A binder for this site on a bacterial YdhG-like domain-containing protein has to cover greasy side chains while accommodating the acids and exposed backbone groups around them. Nonpolar surface gains from burial, but a polar group that loses its water needs another partner.

Target sequence: MDVLVKNKVDLYPREAVSVLIQIRQAIYDIADEYQLGNVEETLKWGQPSYLVKGGSTVRFDWNPDFPERCFVFFHCQTKLVETFREVYGDQLEYQGKRAIVLRIKAPFPSVQLTHCLSLALRYHSLKQLPLLGC

Starting design, a 76-residue minibinder with three helices: GEEADEKFQKELTAVVTTPEAKMAWVFDRLQFIGFAARFIKRNAEADPGDLKQFKADLEYLRNFSERSLRHMIKLL

Structure prediction before any mutation:
């Protein structure tokens, strides 16, 4: 784990760390499955951030003002969140055009979220397809 | 829902039109389904006491797979 990311994650409650680790695991597994190369893990705006060549950045956040939820952010100028909303509807929770919202007390929506992450990491190869090829 | 599913199918059918493009789309969806199954299995092996999450993961995969197969069959 990147040192700056680890320092930030050490400030999260255990439940938020568990959500991040599952997202991080999914990202690295996707990069391996589709042979996307090296995953760049950094802090961006104080948030754990993940990028591969040909993808769009995925960011994670937990905020003490909303201790029961985590956010997975996507670049607002992509069609990622609008596509997720169209495909998944109320199977996932969203915030605007920027985020998927995860409730720490609910089961982790591993398949739907992992699919959304795969679309982000493969974004530029998929962006010409309707609904990113969903 | 059902309206979003029909809208997706309509847009997909309008753009993915050649046999080659249809097969590429179907193969990519099948690749993800296989990956998701392996991912769920690996996560369950790492935390075998969390049956609530394992059951939820299986349900999510079932829903994703059934929707995907319906779209694949209708596209072809």
């Amino acid at each position: 784990m990147d040192v700056l990311v680890k320092n930030k994650v050490d400030l999260y409650p255990r439940e938020a760390v568990s959500v991040l680790i599952q997202i991080r695991q999914a990202i690295y597994d996707i990069a391996d499955e589709y042979q996307l190369g090296n995953v760049e893990e950094t802090l961006k705006w104080g948030q754990p951030s993940y990028l591969v060549k040909g993808g769009s950045t995925v960011r994670f956040d937990w905020n003490p003002d909303f201790p029961e939820r985590c956010f997975v952010f996507f670049h607002c100028q992509t069609k990622l969140v609008e596509t997720f909303r169209e495909v998944y509807g109320d199977q996932l929770e969203y915030q605007g055009k920027r985020a998927i919202v995860l409730r720490i007390k609910a089961p982790f929506p591993s398949v739907q979220l992992t699919h959304c992450l795969s679309l982000a990491l493969r974004y530029h190869s998929l962006k010409q397809l309707p609904l990113l090829g969903c | 829902g059902e309206e979003a599913d029909e809208k997706f199918q309509k847009e997909l059918t309008a753009v993915v039109t050649t046999p080659e493009a249809k097969m590429a789309w179907v193969f990519d969806r099948l690749q993800f389904i296989g990956f998701a199954a392996r991912f769920i299995k690996r996560n369950a092996e790492a935390d075998p006491g969390d049956l609530k999450q394992f059951k939820a993961d299986l349900e999510y995969l079932r829903n994703f797979s059934e929707r995907s197969l319906r779209h694949m069959i209708k596209l072809l």

Every structure and outcome here is computed, and none has been checked by experiment. Each round makes one edit to the binder and compares it with the baseline, the best design up to that point.

## Round 1: Position 8

Problem: What does Phe8→Gln, in the binder's first helix, do to binding?

Solution: The variant is predicted to bind more tightly and becomes the baseline. Phe8 lay against the target's Leu131 and Cys134, whereas glutamine touches Leu131 and Val87. Binder Arg29 also loses its hydrogen bond to the backbone of target Cys134. A flexible, polar side chain may suit this spot better than a ring, though the contacts offer no clear reason for the gain.

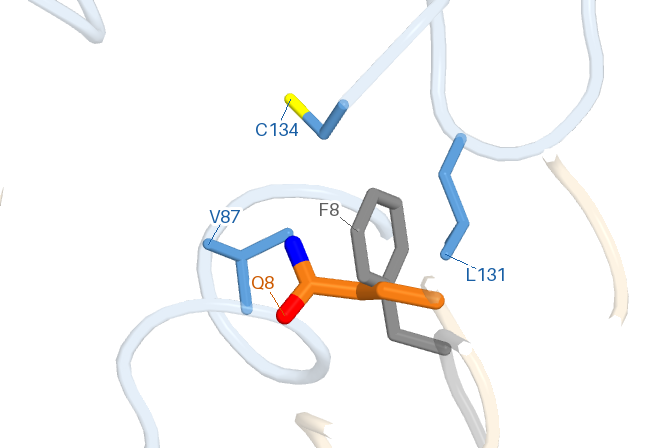
Phe8→Gln near target Val87, Leu131 and Cys134, with the old side chain gray, the new one orange and target residues blue. Dashes in these pictures mark polar contacts in a single prediction; only those that persist from model to model count as bonds in the text.

## Round 2: Position 61

Problem: How does the design respond to Leu61→Tyr in the third helix?

Solution: It is predicted to bind more weakly, so leucine stays. Both side chains only graze the target's Val111. The interface does not explain the loss, but the larger ring might fit poorly among the binder's own helices.

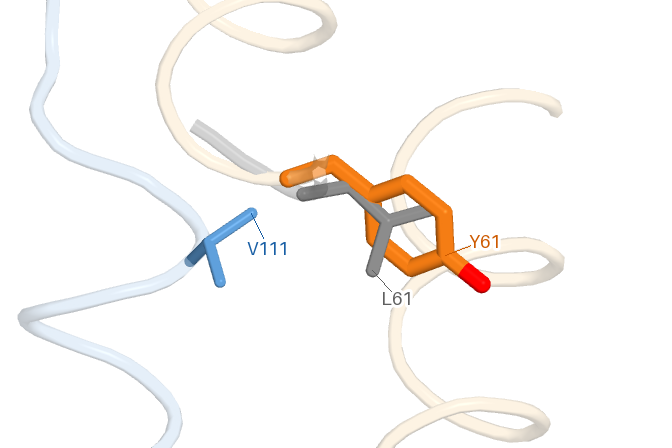
Leu61→Tyr beside target Val111.

## Round 3: Position 36

Problem: Ala36→Leu enlarges a side chain in the second helix. What follows?

Solution: Weaker binding is predicted, and alanine is kept. Like alanine, leucine just brushes target Val111, but other contacts shift. Binder Phe32 trades target Thr114 for Tyr34, and binder Lys7 loses its salt bridge to target Glu86. Despite some new contacts elsewhere, the added bulk may disturb how the helix sits.

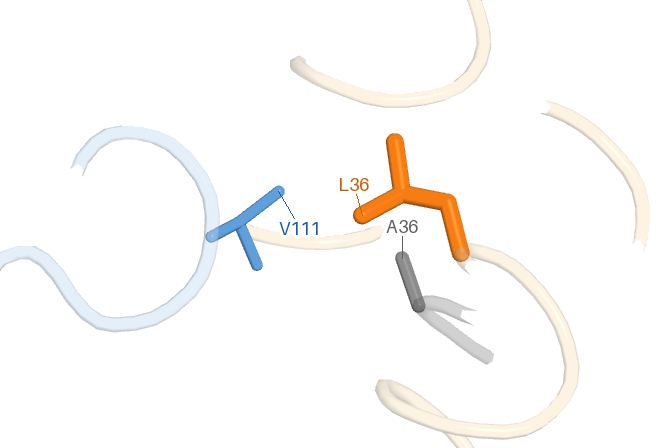
Ala36→Leu with target Val111.

## Round 4: Position 60

Problem: What happens when Tyr60→Glu puts an acid in the third helix?

Solution: This design is predicted to bind more tightly, and the edit joins Gln8 in the baseline. Glutamate preserves tyrosine's packing against target Pro109, Val111 and Gln112 and adds hydrogen bonds to the backbone of Ser110, Val111 and Gln112. Those residues begin a target helix, where backbone NH groups lack their usual partners. The carboxylate probably caps that helix, whose partial positive charge at this end would also favor an acid.

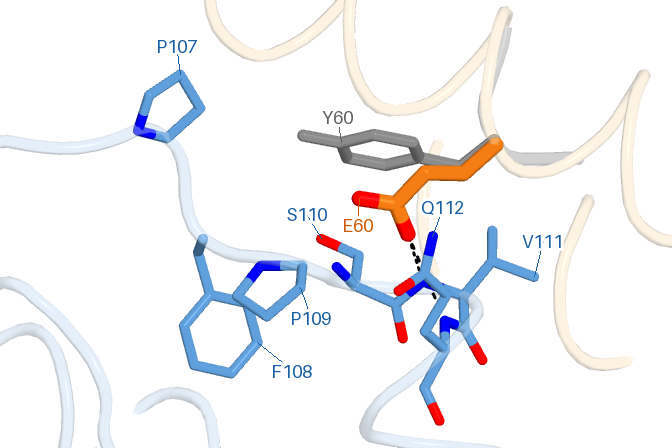
Tyr60→Glu against the target stretch from Pro107 to Gln112.

## Round 5: Position 31

Problem: Gln31→Arg adds a positive charge to the second helix. Does binding change?

Solution: Predicted binding is about the same, and glutamine remains. Gln31 hydrogen-bonds to the side chain and backbone of target Glu33 and rests on Tyr34. Arginine keeps the backbone bond and the Tyr34 contact while forming a salt bridge with Glu33. Pairing charges costs hydration, so the bridge may be worth little more than the neutral bond it replaces.

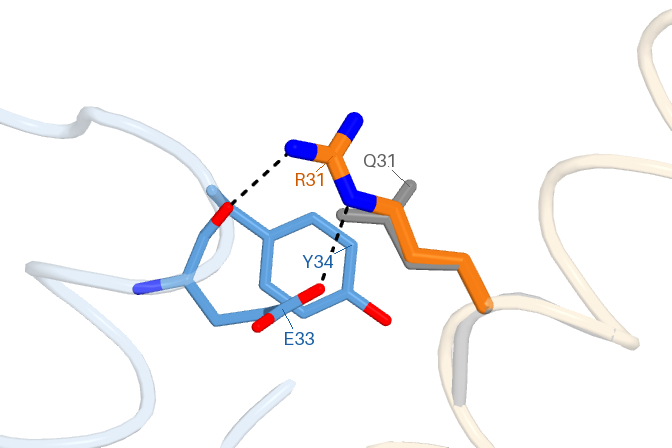
Gln31→Arg next to target Glu33 and Tyr34.

## Round 6: Position 35

Problem: What is the effect of Phe35→Gln, midway along the second helix?

Solution: The variant is predicted to bind much more weakly and is dropped. The phenyl ring covers target Asp29, Ile30 and Glu33, while glutamine reaches only Ile30 and Glu33. A broad nonpolar face probably suits Ile30 and the carbon stems of the flanking acids far better than a slim, polar amide.

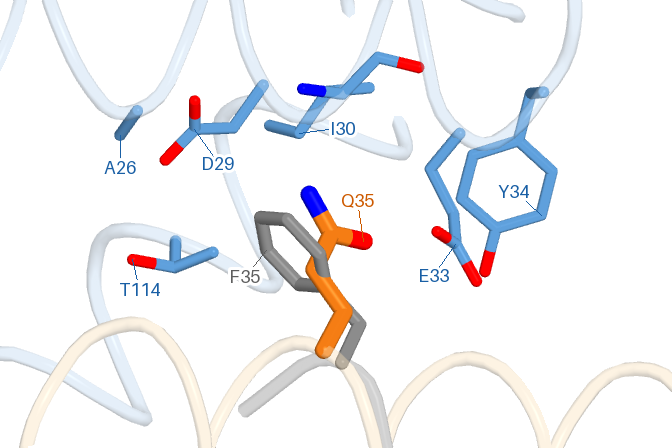
Phe35→Gln among target residues including Asp29, Ile30 and Glu33.

## Round 7: Position 16

Problem: Does Val16→Leu, in the loop after the first helix, make a difference?

Solution: Little changes in predicted binding, so valine stays. Neither residue is in steady contact with the target. Binder Glu60 loses its bond to the backbone of target Ser110, apparently at little cost.

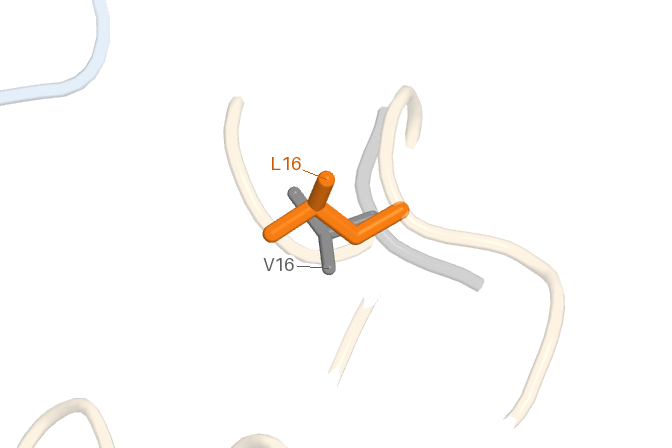
Val16→Leu, with no target residue close enough to draw.

## Round 8: Position 13

Problem: Thr13→Ser removes a methyl group from the first helix. With what result?

Solution: The two designs are predicted to bind about equally, and the baseline stands. Neither side chain holds a contact with the target, so the methyl group seems dispensable.

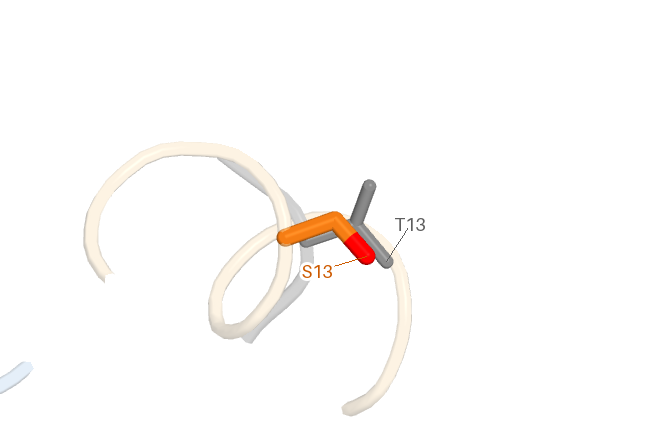
Thr13→Ser, with no target residue in drawing range.

## Round 9: Position 1

Problem: How does Gly1→Ser at the binder's amino terminus fare?

Solution: It leaves predicted binding essentially unchanged and is not adopted. This end of the chain has no lasting contact with the target before or after, so the new hydroxyl finds no partner there.

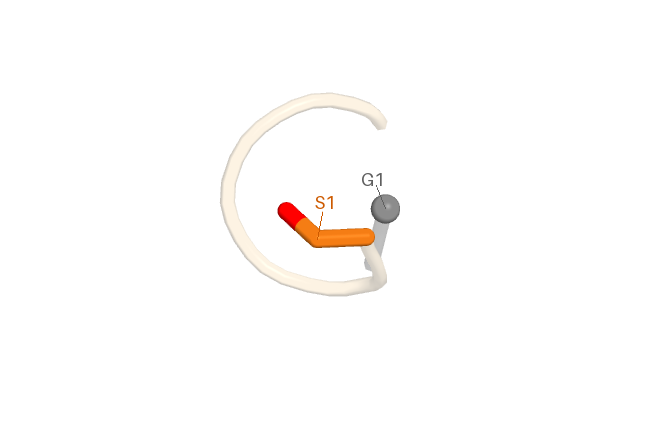
Gly1→Ser, with no target residue near enough to show.

## Round 10: Position 29

Problem: What comes of Arg29→Leu, which removes a charge from the second helix?

Solution: Far weaker binding is predicted, and arginine is retained. In the baseline it only skims target Gly133 and Cys134, yet with leucine the complex cannot be modelled reliably. Such light contact does not account for the loss. Arginine may support the binder's own structure or provide longer-range attraction.

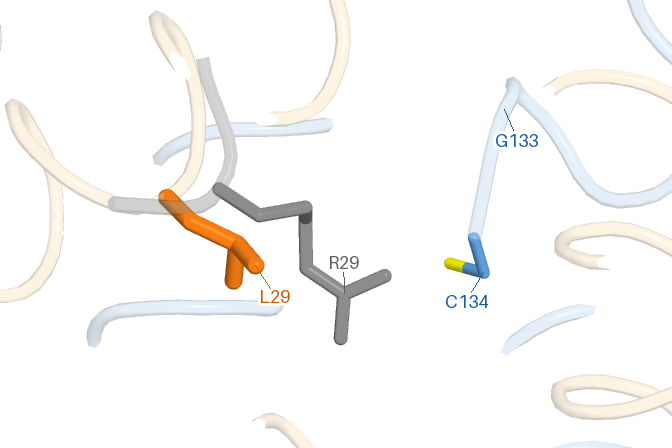
Arg29→Leu near target Gly133 and Cys134, with the variant laid onto the earlier design's pose.

## Round 11: Position 64

Problem: Phe64→Trp places a larger ring in the third helix. How does it compare?

Solution: Predicted affinity stays about level, so phenylalanine remains. Tryptophan keeps the packing on target Val111 and His115, and also touches and hydrogen-bonds to Tyr88. Meanwhile, binder Glu11 leaves target Pro130 and comes close to the like-charged Glu86. That repulsion may offset the new contacts.

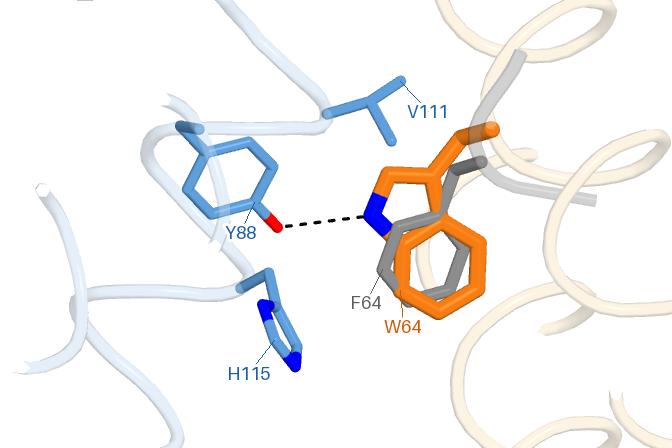
Phe64→Trp with target Tyr88, Val111 and His115.

## Round 12: Position 38

Problem: What does Arg38→Trp do in the second helix?

Solution: The variant is predicted to bind about as tightly as the baseline, which is kept. Arginine's salt bridge with target Glu33 gives way to tryptophan packing on Asp29, and binder Phe39 loses touch with target Ser110 and Thr114. Either the bridge contributes little or the new packing makes up for it.

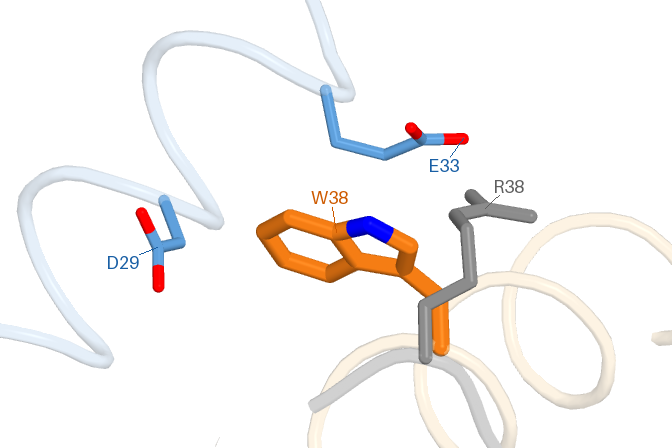
Arg38→Trp by target Asp29 and Glu33.

## Round 13: Position 35

Problem: How does the second helix take a positive charge at Phe35→Arg?

Solution: The design is predicted to bind far more weakly, and the edit is discarded. Phenylalanine lay across target Asp29, Ile30 and Glu33, but the arginine variant has no dependable binding pose. Nearby acids evidently do not guarantee a home for a cation. As with glutamine, losing the nonpolar cover over Ile30 is a likely cause.

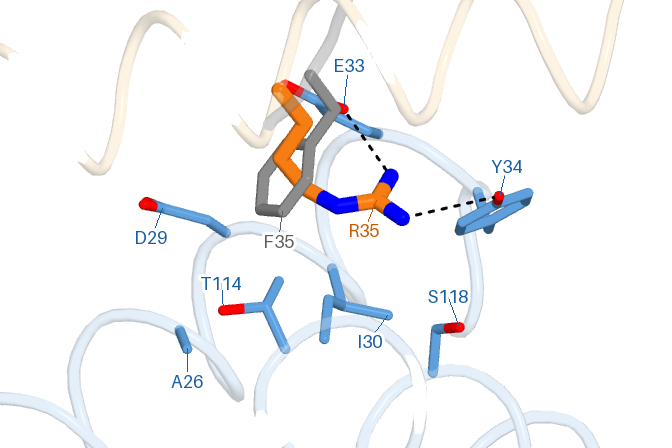
Phe35→Arg with target residues including Asp29, Ile30, Glu33 and Thr114.

## Round 14: Position 39

Problem: Phe39→Ser shrinks a side chain in the second helix. What is the outcome?

Solution: Binding is predicted to weaken, so the ring stays. Phe39 spans target Gln25, Ala26, Ser110 and Thr114, none of which serine steadily reaches. Binder Asp57 also loses its hydrogen bond to target Ser110. The small side chain probably leaves a gap between the two target helices.

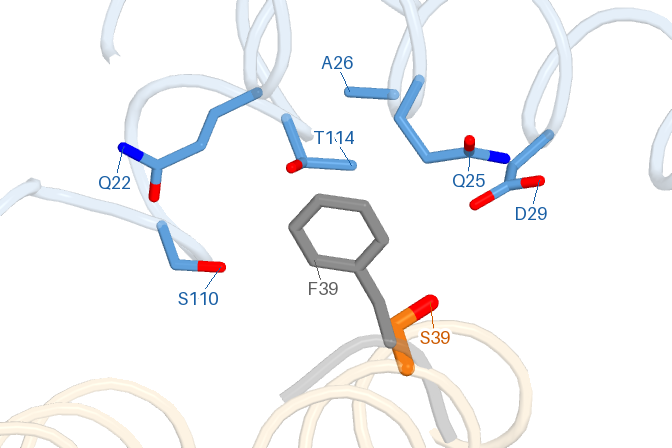
Phe39→Ser facing target residues including Gln25, Ala26, Ser110 and Thr114.

## Round 15: Position 7

Problem: What follows from Lys7→Ser in the first helix?

Solution: No appreciable change in binding is predicted, and lysine stays. It packs against target Glu86 and forms a salt bridge with it, while serine makes no steady contact. Water probably competes well for these charges, leaving the bridge with little net value.

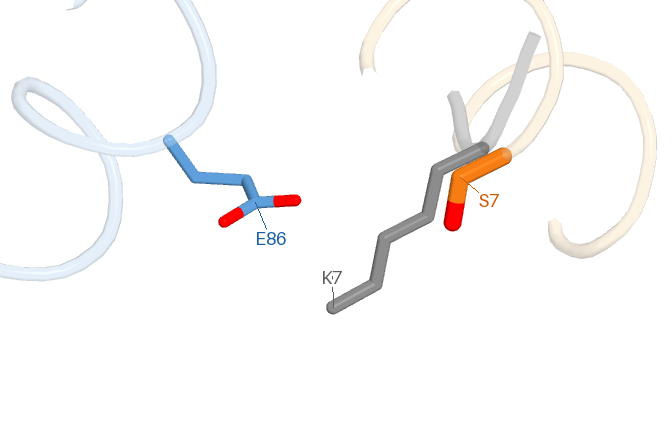
Lys7→Ser opposite target Glu86.

## Round 16: Position 35

Problem: Phe35→Tyr adds a hydroxyl to the ring. How does the design fare?

Solution: It is predicted to bind more weakly, though the loss is smaller than with glutamine or arginine, and phenylalanine is kept. Tyrosine still covers target Asp29, Ile30 and Glu33, but its hydroxyl finds no hydrogen bond on the target. Binder Asn43 gains a bond to target Gln22, while binder Glu60 loses one to the backbone of target Gln112. The ring probably preserves much of the fit, with the hydroxyl costly to bury.

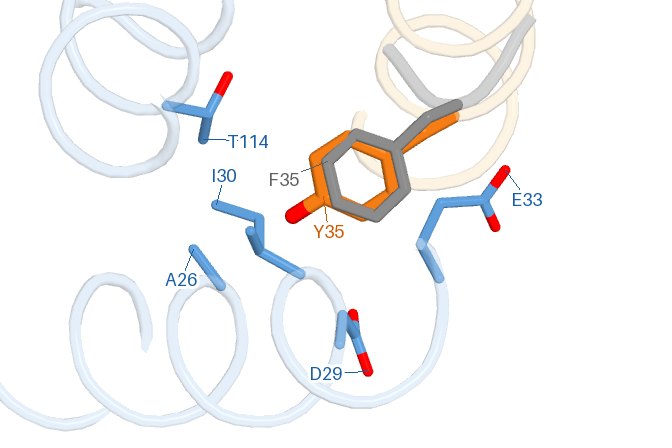
Phe35→Tyr over target residues including Asp29, Ile30 and Glu33.

## Round 17: Position 31

Problem: What is the effect of Gln31→Asp in the second helix?

Solution: Weaker binding is predicted, and glutamine is retained. The hydrogen bonds to target Glu33 and the packing on Tyr34 disappear, leaving only a faint contact with Glu33. Glutamine and arginine are both long hydrogen-bond donors. Aspartate is short, normally cannot donate and is probably repelled by Glu33.

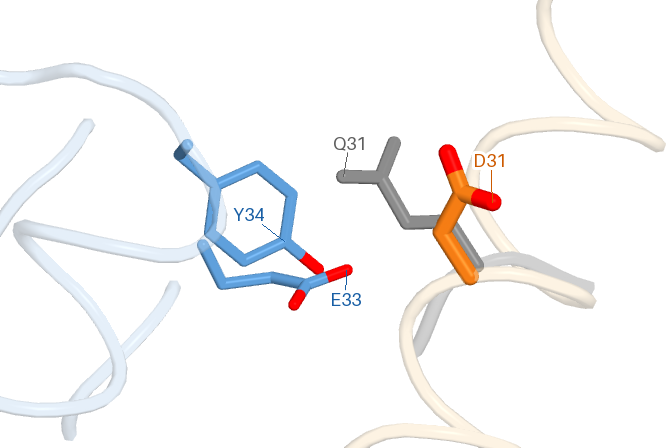
Gln31→Asp near target Glu33 and Tyr34.

## What this target wants

The best design carries Phe8→Gln and Tyr60→Glu. It has a confidently modelled interface and is predicted to bind much more tightly than the starting design.

Final sequence: GEEADEKQQKELTAVVTTPEAKMAWVFDRLQFIGFAARFIKRNAEADPGDLKQFKADLEELRNFSERSLRHMIKLL

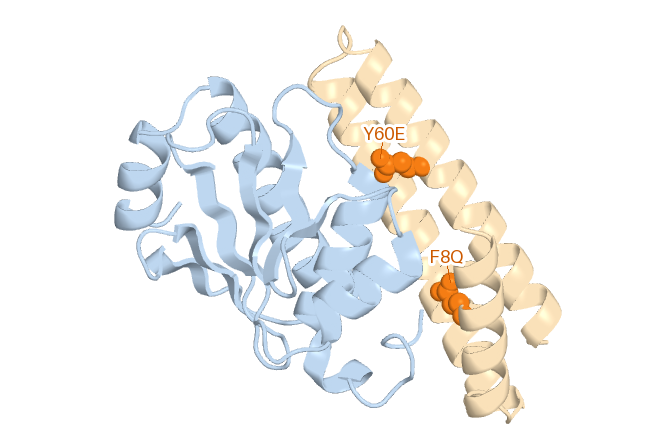
The whole final complex, with the target pale blue, the binder pale orange and side chains that differ from the start as orange spheres.

The predictions favor aromatic packing from the binder's second helix, with phenylalanine at 35 over target Ile30 and at 39 between target Ala26 and Thr114. Binder Phe32 and Phe64 pack around target His115, although position 32 is untested and 64 also accepts tryptophan.

Around this core, they favor glutamate at binder position 60 to meet the backbone of target Ser110 to Gln112, a long hydrogen-bond donor at 31 for target Glu33, and glutamine over phenylalanine at 8. Arginine at 29 appears important despite its light contact. The salt bridges from binder positions 7 and 38 can each be given up with little predicted effect, and modest edits at 1, 13 and 16 make little difference.

The predictions argue against polar or charged groups at binder position 35, a small side chain at 39, a short acid at 31, leucine at 29 and added bulk at 36 or 61.